The target was a DUF3859 domain-containing protein from Betaproteobacteria, possibly a single domain of a longer chain. The binder was a 117-residue nanobody, numbered here sequentially rather than by an antibody scheme.

Target sequence: MRYQALLQVVGFWLLASSCAEAAAPISPPTGAVVRYGLCAQRDRVSYTQPQSTAGYATTGLLQLSETTTDVPLRKGVGFGFVWKANNLPARPVVTYRVEHPSITRPDGVTLDHFEEDLQEDSVNGSIETIDCYILSEDHELVPGQWTLSVFFRGSLLAKKIFRVYESKL

Starting nanobody: QVQLQESGGGLVQAGGSLRLSCKASGIILGKYRMTWYRQAPGKERELVALIRKQGLRGTVDSVKGRFTISRDNVQNTVYLEMNNLKPEDTAVYYCNANSQVTEEDYWGQGTQVTVSS

Predicted structure:
Amino acid sequence: MRYQALLQVVGFWLLASSCAEAAAPISPPTGAVVRYGLCAQRDRVSYTQPQSTAGYATTGLLQLSETTTDVPLRKGVGFGFVWKANNLPARPVVTYRVEHPSITRPDGVTLDHFEEDLQEDSVNGSIETIDCYILSEDHELVPGQWTLSVFFRGSLLAKKIFRVYESKL
Amino acid sequence: QVQLQESGGGLVQAGGSLRLSCKASGIILGKYRMTWYRQAPGKERELVALIRKQGLRGTVDSVKGRFTISRDNVQNTVYLEMNNLKPEDTAVYYCNANSQVTEEDYWGQGTQVTVSS
């Protein structure tokens, strides 16, 4: 009985229920992947992100191409998705998570994931945007499963699993 | 009708500062990746700075530490703060909005920046 009072007196409950009021729960945030696949980035800039597996991050113009979860292991190849979410506040802090096989950076730090919190803008409680991971550095060229996830206050909004594979005959 | 209107260009002495503005109408900037490009005479158009969503931003190395991109959601305007200007910064500066979700791509008309020695 989380938000329902246990009512043992019928008269009192009837009076209380007329005042139980406008405190209806707000609909929870919801999200989904809309499109996914290989992703190209052009016109990019770098910024400092010491928590990332590359030791920096990039942003730029992103374009999805082939719809696939199979990612060739090659420097410069990207993968990701367009995702949509609803019932968000106007300026939500969204957590982007990347999970990957164990990678050791040139500075000796070993990671199998990282997170980045970004303040987003919603329009009428909604977000629809593209996010991709680009294999940018030689130390990131490790085959295996890569998972991209988007969260708001611990609630999953979007998730997609990709397999970075070595080319074979 | 979508319109991007640049302003704030002009003639400035080397070492001076300018602030470019790009005011948008017909779109909400927060849904777009906003970019400044520049084109000097006889050269290809080149990236200068971009801002993706709130707070995620950067510049190319040649202007790092001198130029800053920012956005004002109330004014629906993107800015390029340019400090310690050099003659090689002389160009027409263009504002661009790209949705990357719907492949919308909008360009301003450009504003001239001239830096004299």
């Amino acid at each position: 009985m989380r938000y329902q009072a246990l009512l043992q007196v019928v008269g009192f409950w009837l009076l209380a229920s007329s005042c139980a009021e406008a405190a209806a729960p707000i609909s929870p945030p919801t999200g989904a992947v809309v499109r996914y696949g290989l992703c190209a980035q052009r016109d990019r800039v770098s910024y400092t992100q010491p928590q990332s597996t590359a030791g920096y991050a990039t942003t730029g113009l992103l374009q999805l191409s082939e719809t696939t979860t199979d990612v060739p292991l090659r420097k410069g190849v990207g993968f990701g998705f367009v995702w949509k979410a609803n019932n968000l506040p106007a300026r939500p802090v969204v957590t982007y998570r990347v999970e990957h096989p164990s990678i050791t950076r040139p500075d000796g730090v070993t990671l199998d994931h990282f997170e980045e919190d970004l303040q987003e803008d919603s329009v009428n409680g909604s977000i629809e945007t593209i996010d991709c991971y680009i294999l940018s550095e030689d130390h990131e060229l490790v085959p295996g499963q890569w998972t991209l996830s988007v969260f708001f206050r611990g609630s999953l909004l979007a998730k997609k699993i990709f397999r970075v594979y070595e080319s074979k005959l | 009708q979508v319109q991007l209107q640049e302003s704030g260009g002009g003639l400035v002495q080397a070492g001076g500062s300018l602030r470019l503005s790009c005011k948008a109408s017909g779109i909400i900037l927060g849904k777009y990746r906003m970019t400044w490009y520049r084109q000097a005479p006889g050269k290809e158009r080149e990236l200068v700075a971009l801002i993706r969503k709130q707070g995620l931003r950067g510049t190319v190395d040649s202007v790092k530490g001198r130029f800053t991109i920012s956005r004002d959601n109330v004014q629906n305007t993107v800015y390029l703060e340019m400090n310690n200007l050099k003659p090689e910064d002389t160009a027409v500066y263009y504002c661009n909005a790209n949705s990357q979700v719907t492949e919308e791509d909008y360009w301003g008309q450009g504003t001239q920046v001239t830096v004299s020695s």

The site on the target consisted mostly of strands, with some adjoining loops. It included hydrophobic side chains (V45, Y47, L61, L62, V82, L118, V123, I130), acidic ones (D43, E116, E120, D121, E128, D131) and exposed backbone. In each round, swaps were made in the best nanobody so far, called the reference, and judged against it. All structures and affinity changes were computed predictions, and none was checked by experiment.

## Round 1: Q54H

Q54H, in CDR2, was expected to reduce affinity sharply. The glutamine had only grazed target R91, Q119 and D121, and the histidine variant could not be placed reliably on the target. Such light contacts did not explain so large a loss.

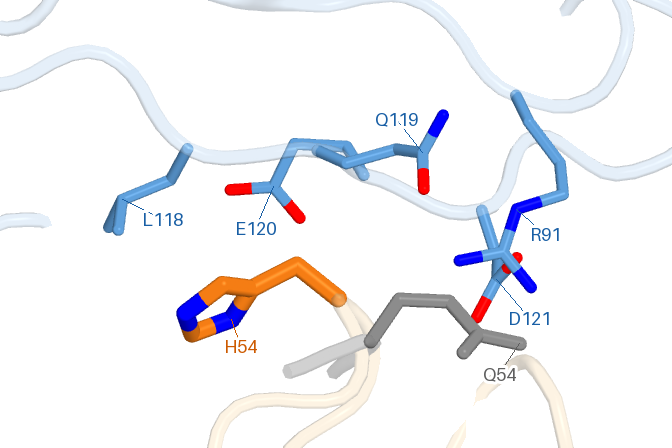
Q54H is shown near target R91, Q119 and D121, with the old side chain in gray, the new one in orange and target residues in blue. Only one of the repeated predictions is pictured each time, with dashes for its possible hydrogen bonds; the text goes by what most predictions agree on, which may be fewer bonds.

## Round 2: Q100E

The CDR3 swap Q100E was expected to reduce affinity. Glutamine had rested against target L61, L62 and I130 and hydrogen-bonded to the L62 backbone. No dependable pose emerged for glutamate, which has a similar shape but cannot donate a side-chain hydrogen bond, and whose charge may have suited these nonpolar neighbours poorly.

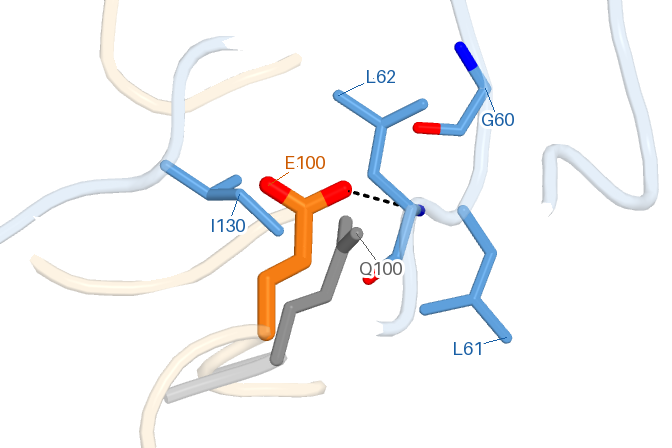
Q100E is shown with target L61, L62 and I130.

## Round 3: I28Q

With I28Q, in CDR1, affinity was expected to stay about the same. Isoleucine had packed against target V123, which glutamine only brushed, and binder Q100 lost its packing against target L62. Neither contact appeared to matter much, and the reference kept I28.

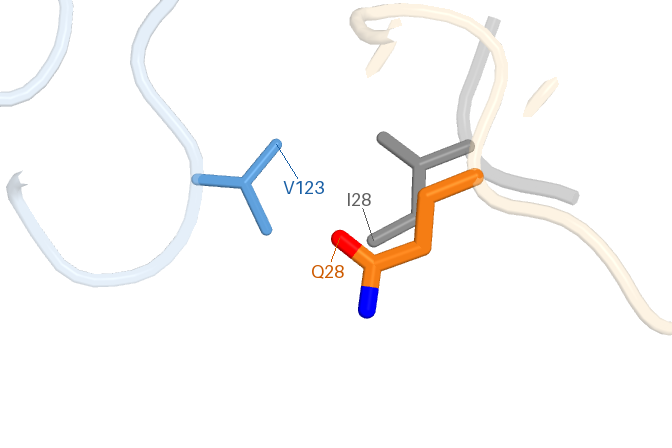
I28Q is shown beside target V123.

## Round 4: L56Y

L56Y, in CDR2, was expected to reduce affinity. Leucine had lain against target Y47, T59 and L118, whereas the tyrosine variant had no well-defined binding mode. A broad, rigid ring may have fitted this space less easily than an aliphatic chain.

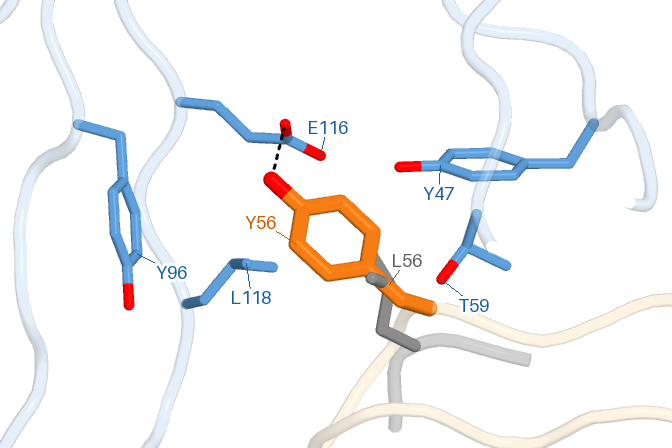
L56Y is shown among target Y47, T59 and L118.

## Round 5: G58D

For G58D, also in CDR2, a large reduction in affinity was expected. Glycine had made only glancing contact with target V45, and the aspartate variant's position was uncertain. Since glycine has no side chain, it may have allowed a close approach or a backbone shape that aspartate could not.

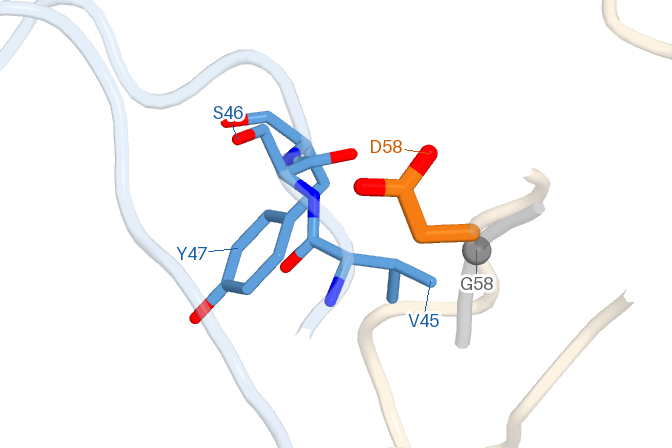
G58D is shown near target V45, S46 and Y47, with the variant laid onto the earlier design's pose.

## Round 6: R33M+L50F

Together, R33M+L50F were expected to reduce affinity greatly. R33, in CDR1, had hydrogen-bonded to the backbone of target G60 and packed against G60 and L61. L50, in CDR2, had covered target V45, T59 and G60. The variant gave no convincing complex. Methionine removed a hydrogen-bond donor and phenylalanine added bulk beside the same stretch of target, but their effects could not be separated.

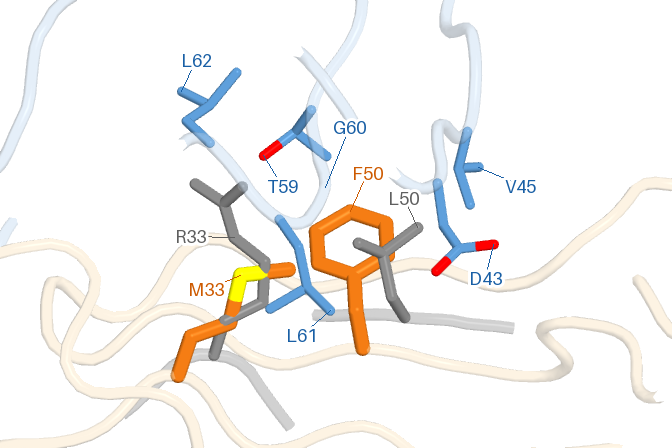
R33M+L50F is shown with target V45, T59, G60 and L61.

## Round 7: K31W+V101H

K31W+V101H was expected to reduce affinity by a wide margin. K31, in CDR1, had leaned on target V123. V101, in CDR3, had nestled against target V82, E128 and T129 while its backbone hydrogen-bonded to target R35. Either new ring might have crowded the interface, but with no reliable pose and both swaps present, the cause remained open.

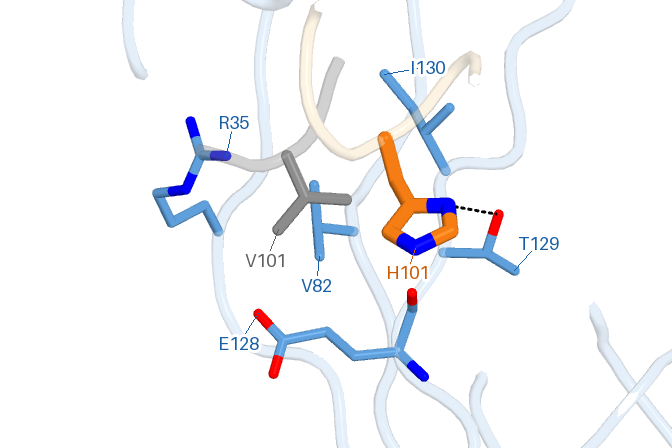
V101H is shown among target R35, V82, E128 and T129.

## Round 8: R52K+N98Y

The pair R52K+N98Y was expected to reduce affinity. R52, in CDR2, had formed a salt bridge with target D131 and a hydrogen bond to the I130 backbone, while N98, in CDR3, had packed against target L61. The variant's placement was unresolved. Lysine keeps the charge but lacks arginine's branched array of donors, although the tyrosine could equally have been responsible.

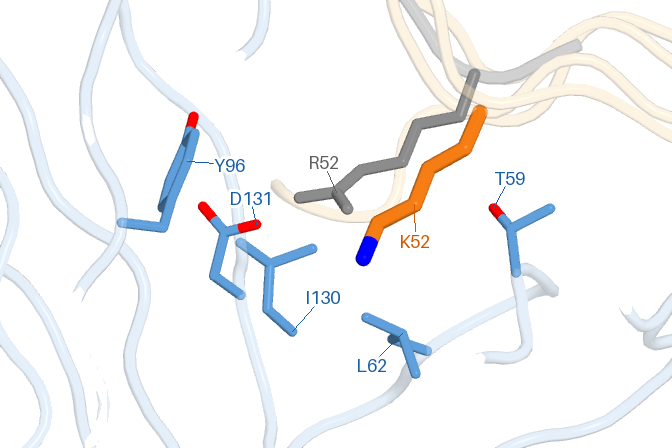
R52K is shown near target I130 and D131.

## Round 9: L56R

L56R was expected to enhance affinity. Arginine retained leucine's packing against target Y47, T59 and L118 and added salt bridges to target E116 and D131. Its flexible hydrocarbon stem apparently stood in for leucine while its charged tip reached the acids, which the neutral tyrosine of round 4 could not have paired with in this way. This variant became the reference.

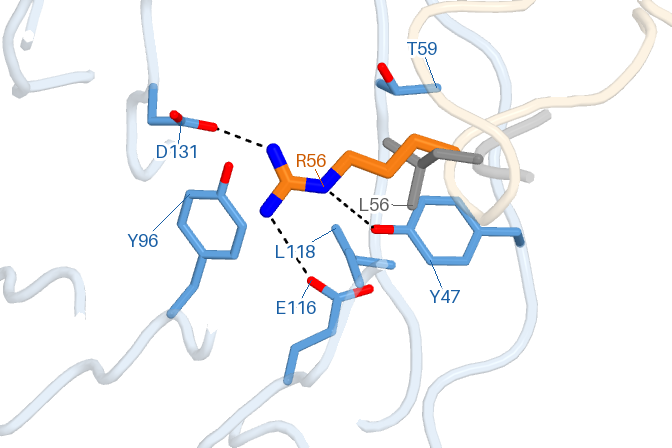
L56R is shown with target Y47, T59, E116, L118 and D131.

## Round 10: V101N

A steep reduction in affinity was expected from V101N. Valine had packed against target V82, E128 and T129, with its backbone bonded to R35, and the asparagine variant found no dependable pose. Because the two residues are close in size, the loss of nonpolar, branched character was the likelier cause. The histidine of round 7 fitted this reading without proving it.

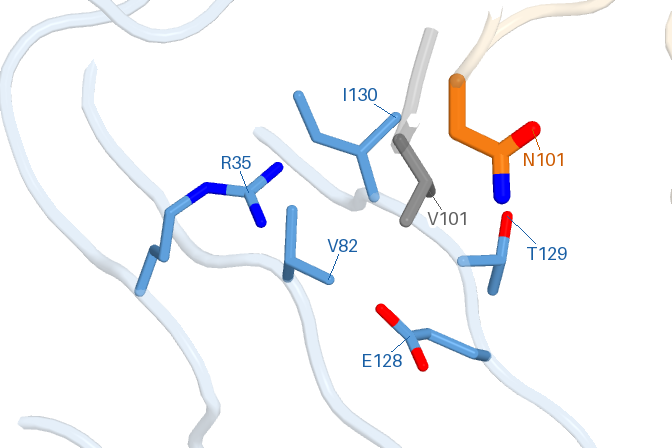
V101N is shown among target R35, V82, E128 and T129.

## Round 11: R52N

R52N was expected to reduce affinity. In the reference, arginine hydrogen-bonded to target T129 and the I130 backbone and paired with D131. The shorter, neutral asparagine bonded to target T59 instead. Binder K53 and R71 also lost their salt bridges to target E120 and D121, respectively. New packing of binder Q54 against target L118 and E120 apparently did not make up for the weakened charge network.

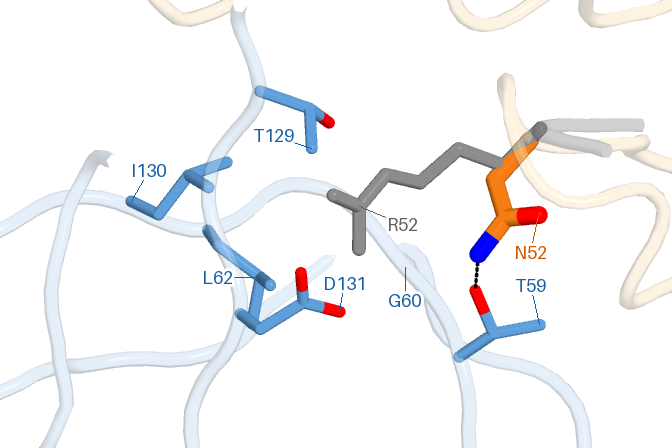
R52N is shown with target T59, T129, I130 and D131.

## Round 12: Q100I

With Q100I, affinity was expected to be reduced. Isoleucine packed against target L62, Q63 and I130, and its backbone bonded to target R35, but glutamine's contact with L61 and hydrogen bond to the L62 backbone were gone. Taken with Q100E, this suggested that the position benefited from a neutral side chain able to donate a hydrogen bond.

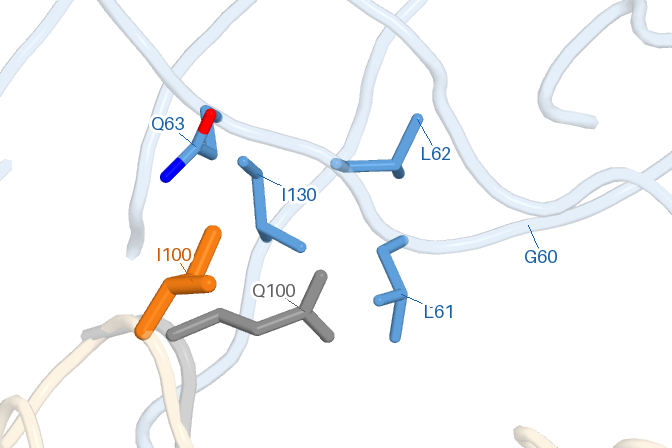
Q100I is shown beside target L61, L62, Q63 and I130.

## Round 13: G58N

G58N was expected to reduce affinity severely. Glycine had just skimmed target V45, and the asparagine variant could not be positioned with confidence. Since this neutral residue fared much like aspartate in round 5, side-chain bulk or backbone geometry was a more plausible cause than charge.

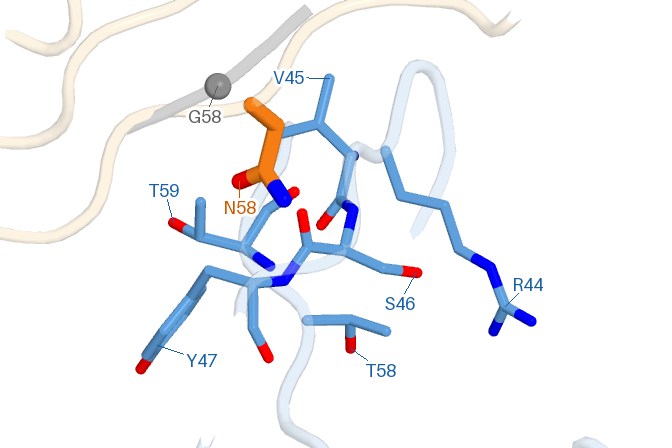
G58N is shown near target V45, Y47 and T59, with the variant laid onto the earlier design's pose.

## Round 14: R56N

For R56N, the expected reduction in affinity was large. Arginine had both packed against target Y47, T59 and L118 and paired with E116 and D131. The asparagine variant lacked a credible pose, probably because so short and neutral a side chain offered neither the packing of leucine and arginine nor the latter's charge.

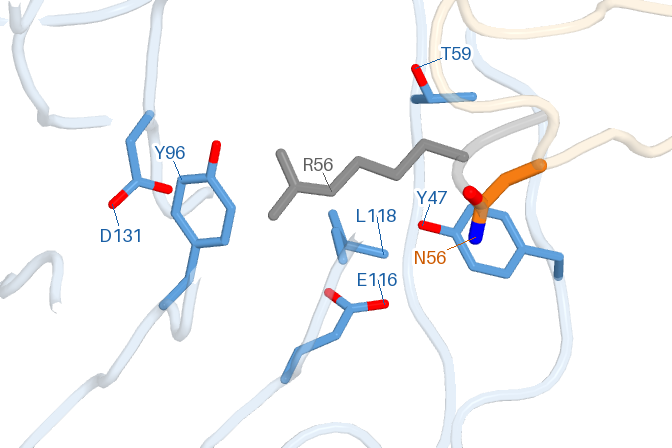
R56N is shown with target Y47, T59, E116, L118 and D131.

## Round 15: K31I

K31I was expected to enhance affinity. Lysine had packed against target V123, and isoleucine kept that contact while also touching target D121. A compact hydrophobic side chain plausibly suited the valine better than a long, charged one did. The tryptophan of round 7 was far bulkier and had never been tested alone. K31I joined L56R in the reference.

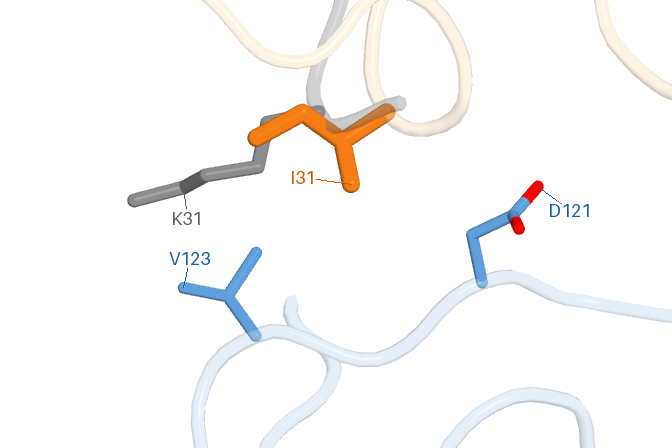
K31I is shown beside target D121 and V123.

## Round 16: N98Y

On its own, N98Y was expected to reduce affinity. Asparagine by then made only slight contact with target L61, whereas tyrosine packed against it, so the contacts did not account for the loss. The result also meant that the outcome of round 8 could not be assigned to R52K alone.

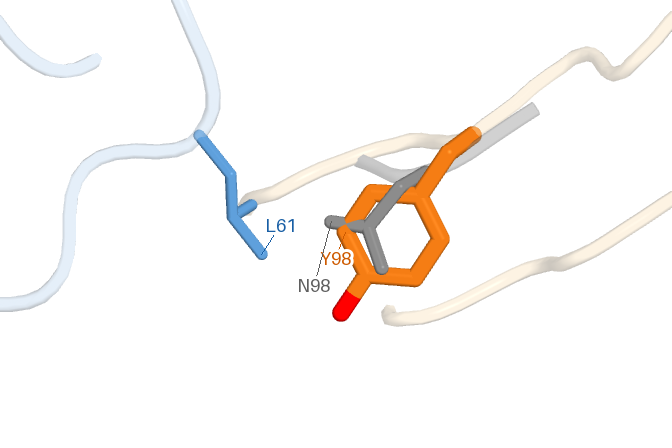
N98Y is shown next to target L61.

## Round 17: L50H+Q100S

L50H+Q100S was expected to enhance affinity greatly. Histidine kept leucine's packing against target V45, T59 and G60, extended it to L61, and hydrogen-bonded to the G60 backbone. Serine preserved glutamine's hydrogen bond to the target L62 backbone and touched Q63 in place of L61.

Nearby, binder R33 regained its bond to the target G60 backbone, added one to the I130 backbone and packed against L62. Binder R52 lost its own bond to I130, and binder K53 lost its links to target Y96 and D131. Better pairing with the target's backbone may have outweighed these losses, but neither swap could be credited individually. Both were carried forward.

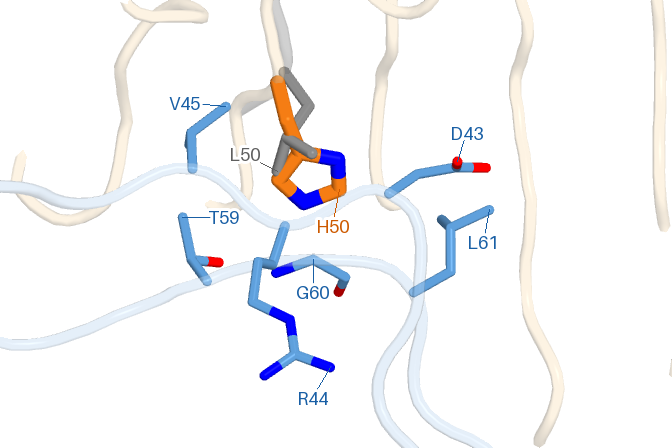
L50H is shown with target V45, T59, G60 and L61.

## The resulting design

The best design overall carried K31I+L50H+L56R+Q100S. Its interface was modelled with confidence, and its affinity was expected to be much higher than that of the starting nanobody.

Final nanobody: QVQLQESGGGLVQAGGSLRLSCKASGIILGIYRMTWYRQAPGKERELVAHIRKQGRRGTVDSVKGRFTISRDNVQNTVYLEMNNLKPEDTAVYYCNANSSVTEEDYWGQGTQVTVSS

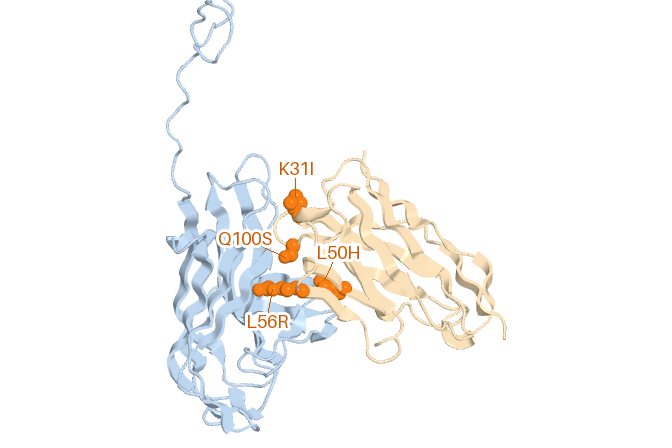
The whole final complex is shown with the target in pale blue, the binder in pale orange and the side chains that differ from the start as orange spheres.

The predictions favored polar side chains that could hydrogen-bond to the target's backbone around G60 to L62. Binder R33, H50 and S100 did so in the final model, with R33 also reaching I130. They likewise favored long, basic CDR2 side chains facing the target's acids. Binder R56 paired with E116 and D131 while packing against Y47, T59 and L118, binder R52 paired with E120, and binder K53 with E120 and D121.

Compact hydrophobic residues were preferred at binder position 31, against target V123, and at 101, against target V82, E128, T129 and I130. Framework residues Y37 and L47 met target D43, and N73 met D121, though none of these was varied. Binder position 28 tolerated a polar replacement.

The predictions argued against replacing binder G58 with aspartate or asparagine, against asparagine at 52, 56 or 101, and against glutamate or isoleucine at 100. Histidine at 54 and tyrosine at 56 or 98 were also disfavored. Overall, the modelled interface favored backbone hydrogen bonds and well-placed positive charges, supported by modest hydrophobic packing.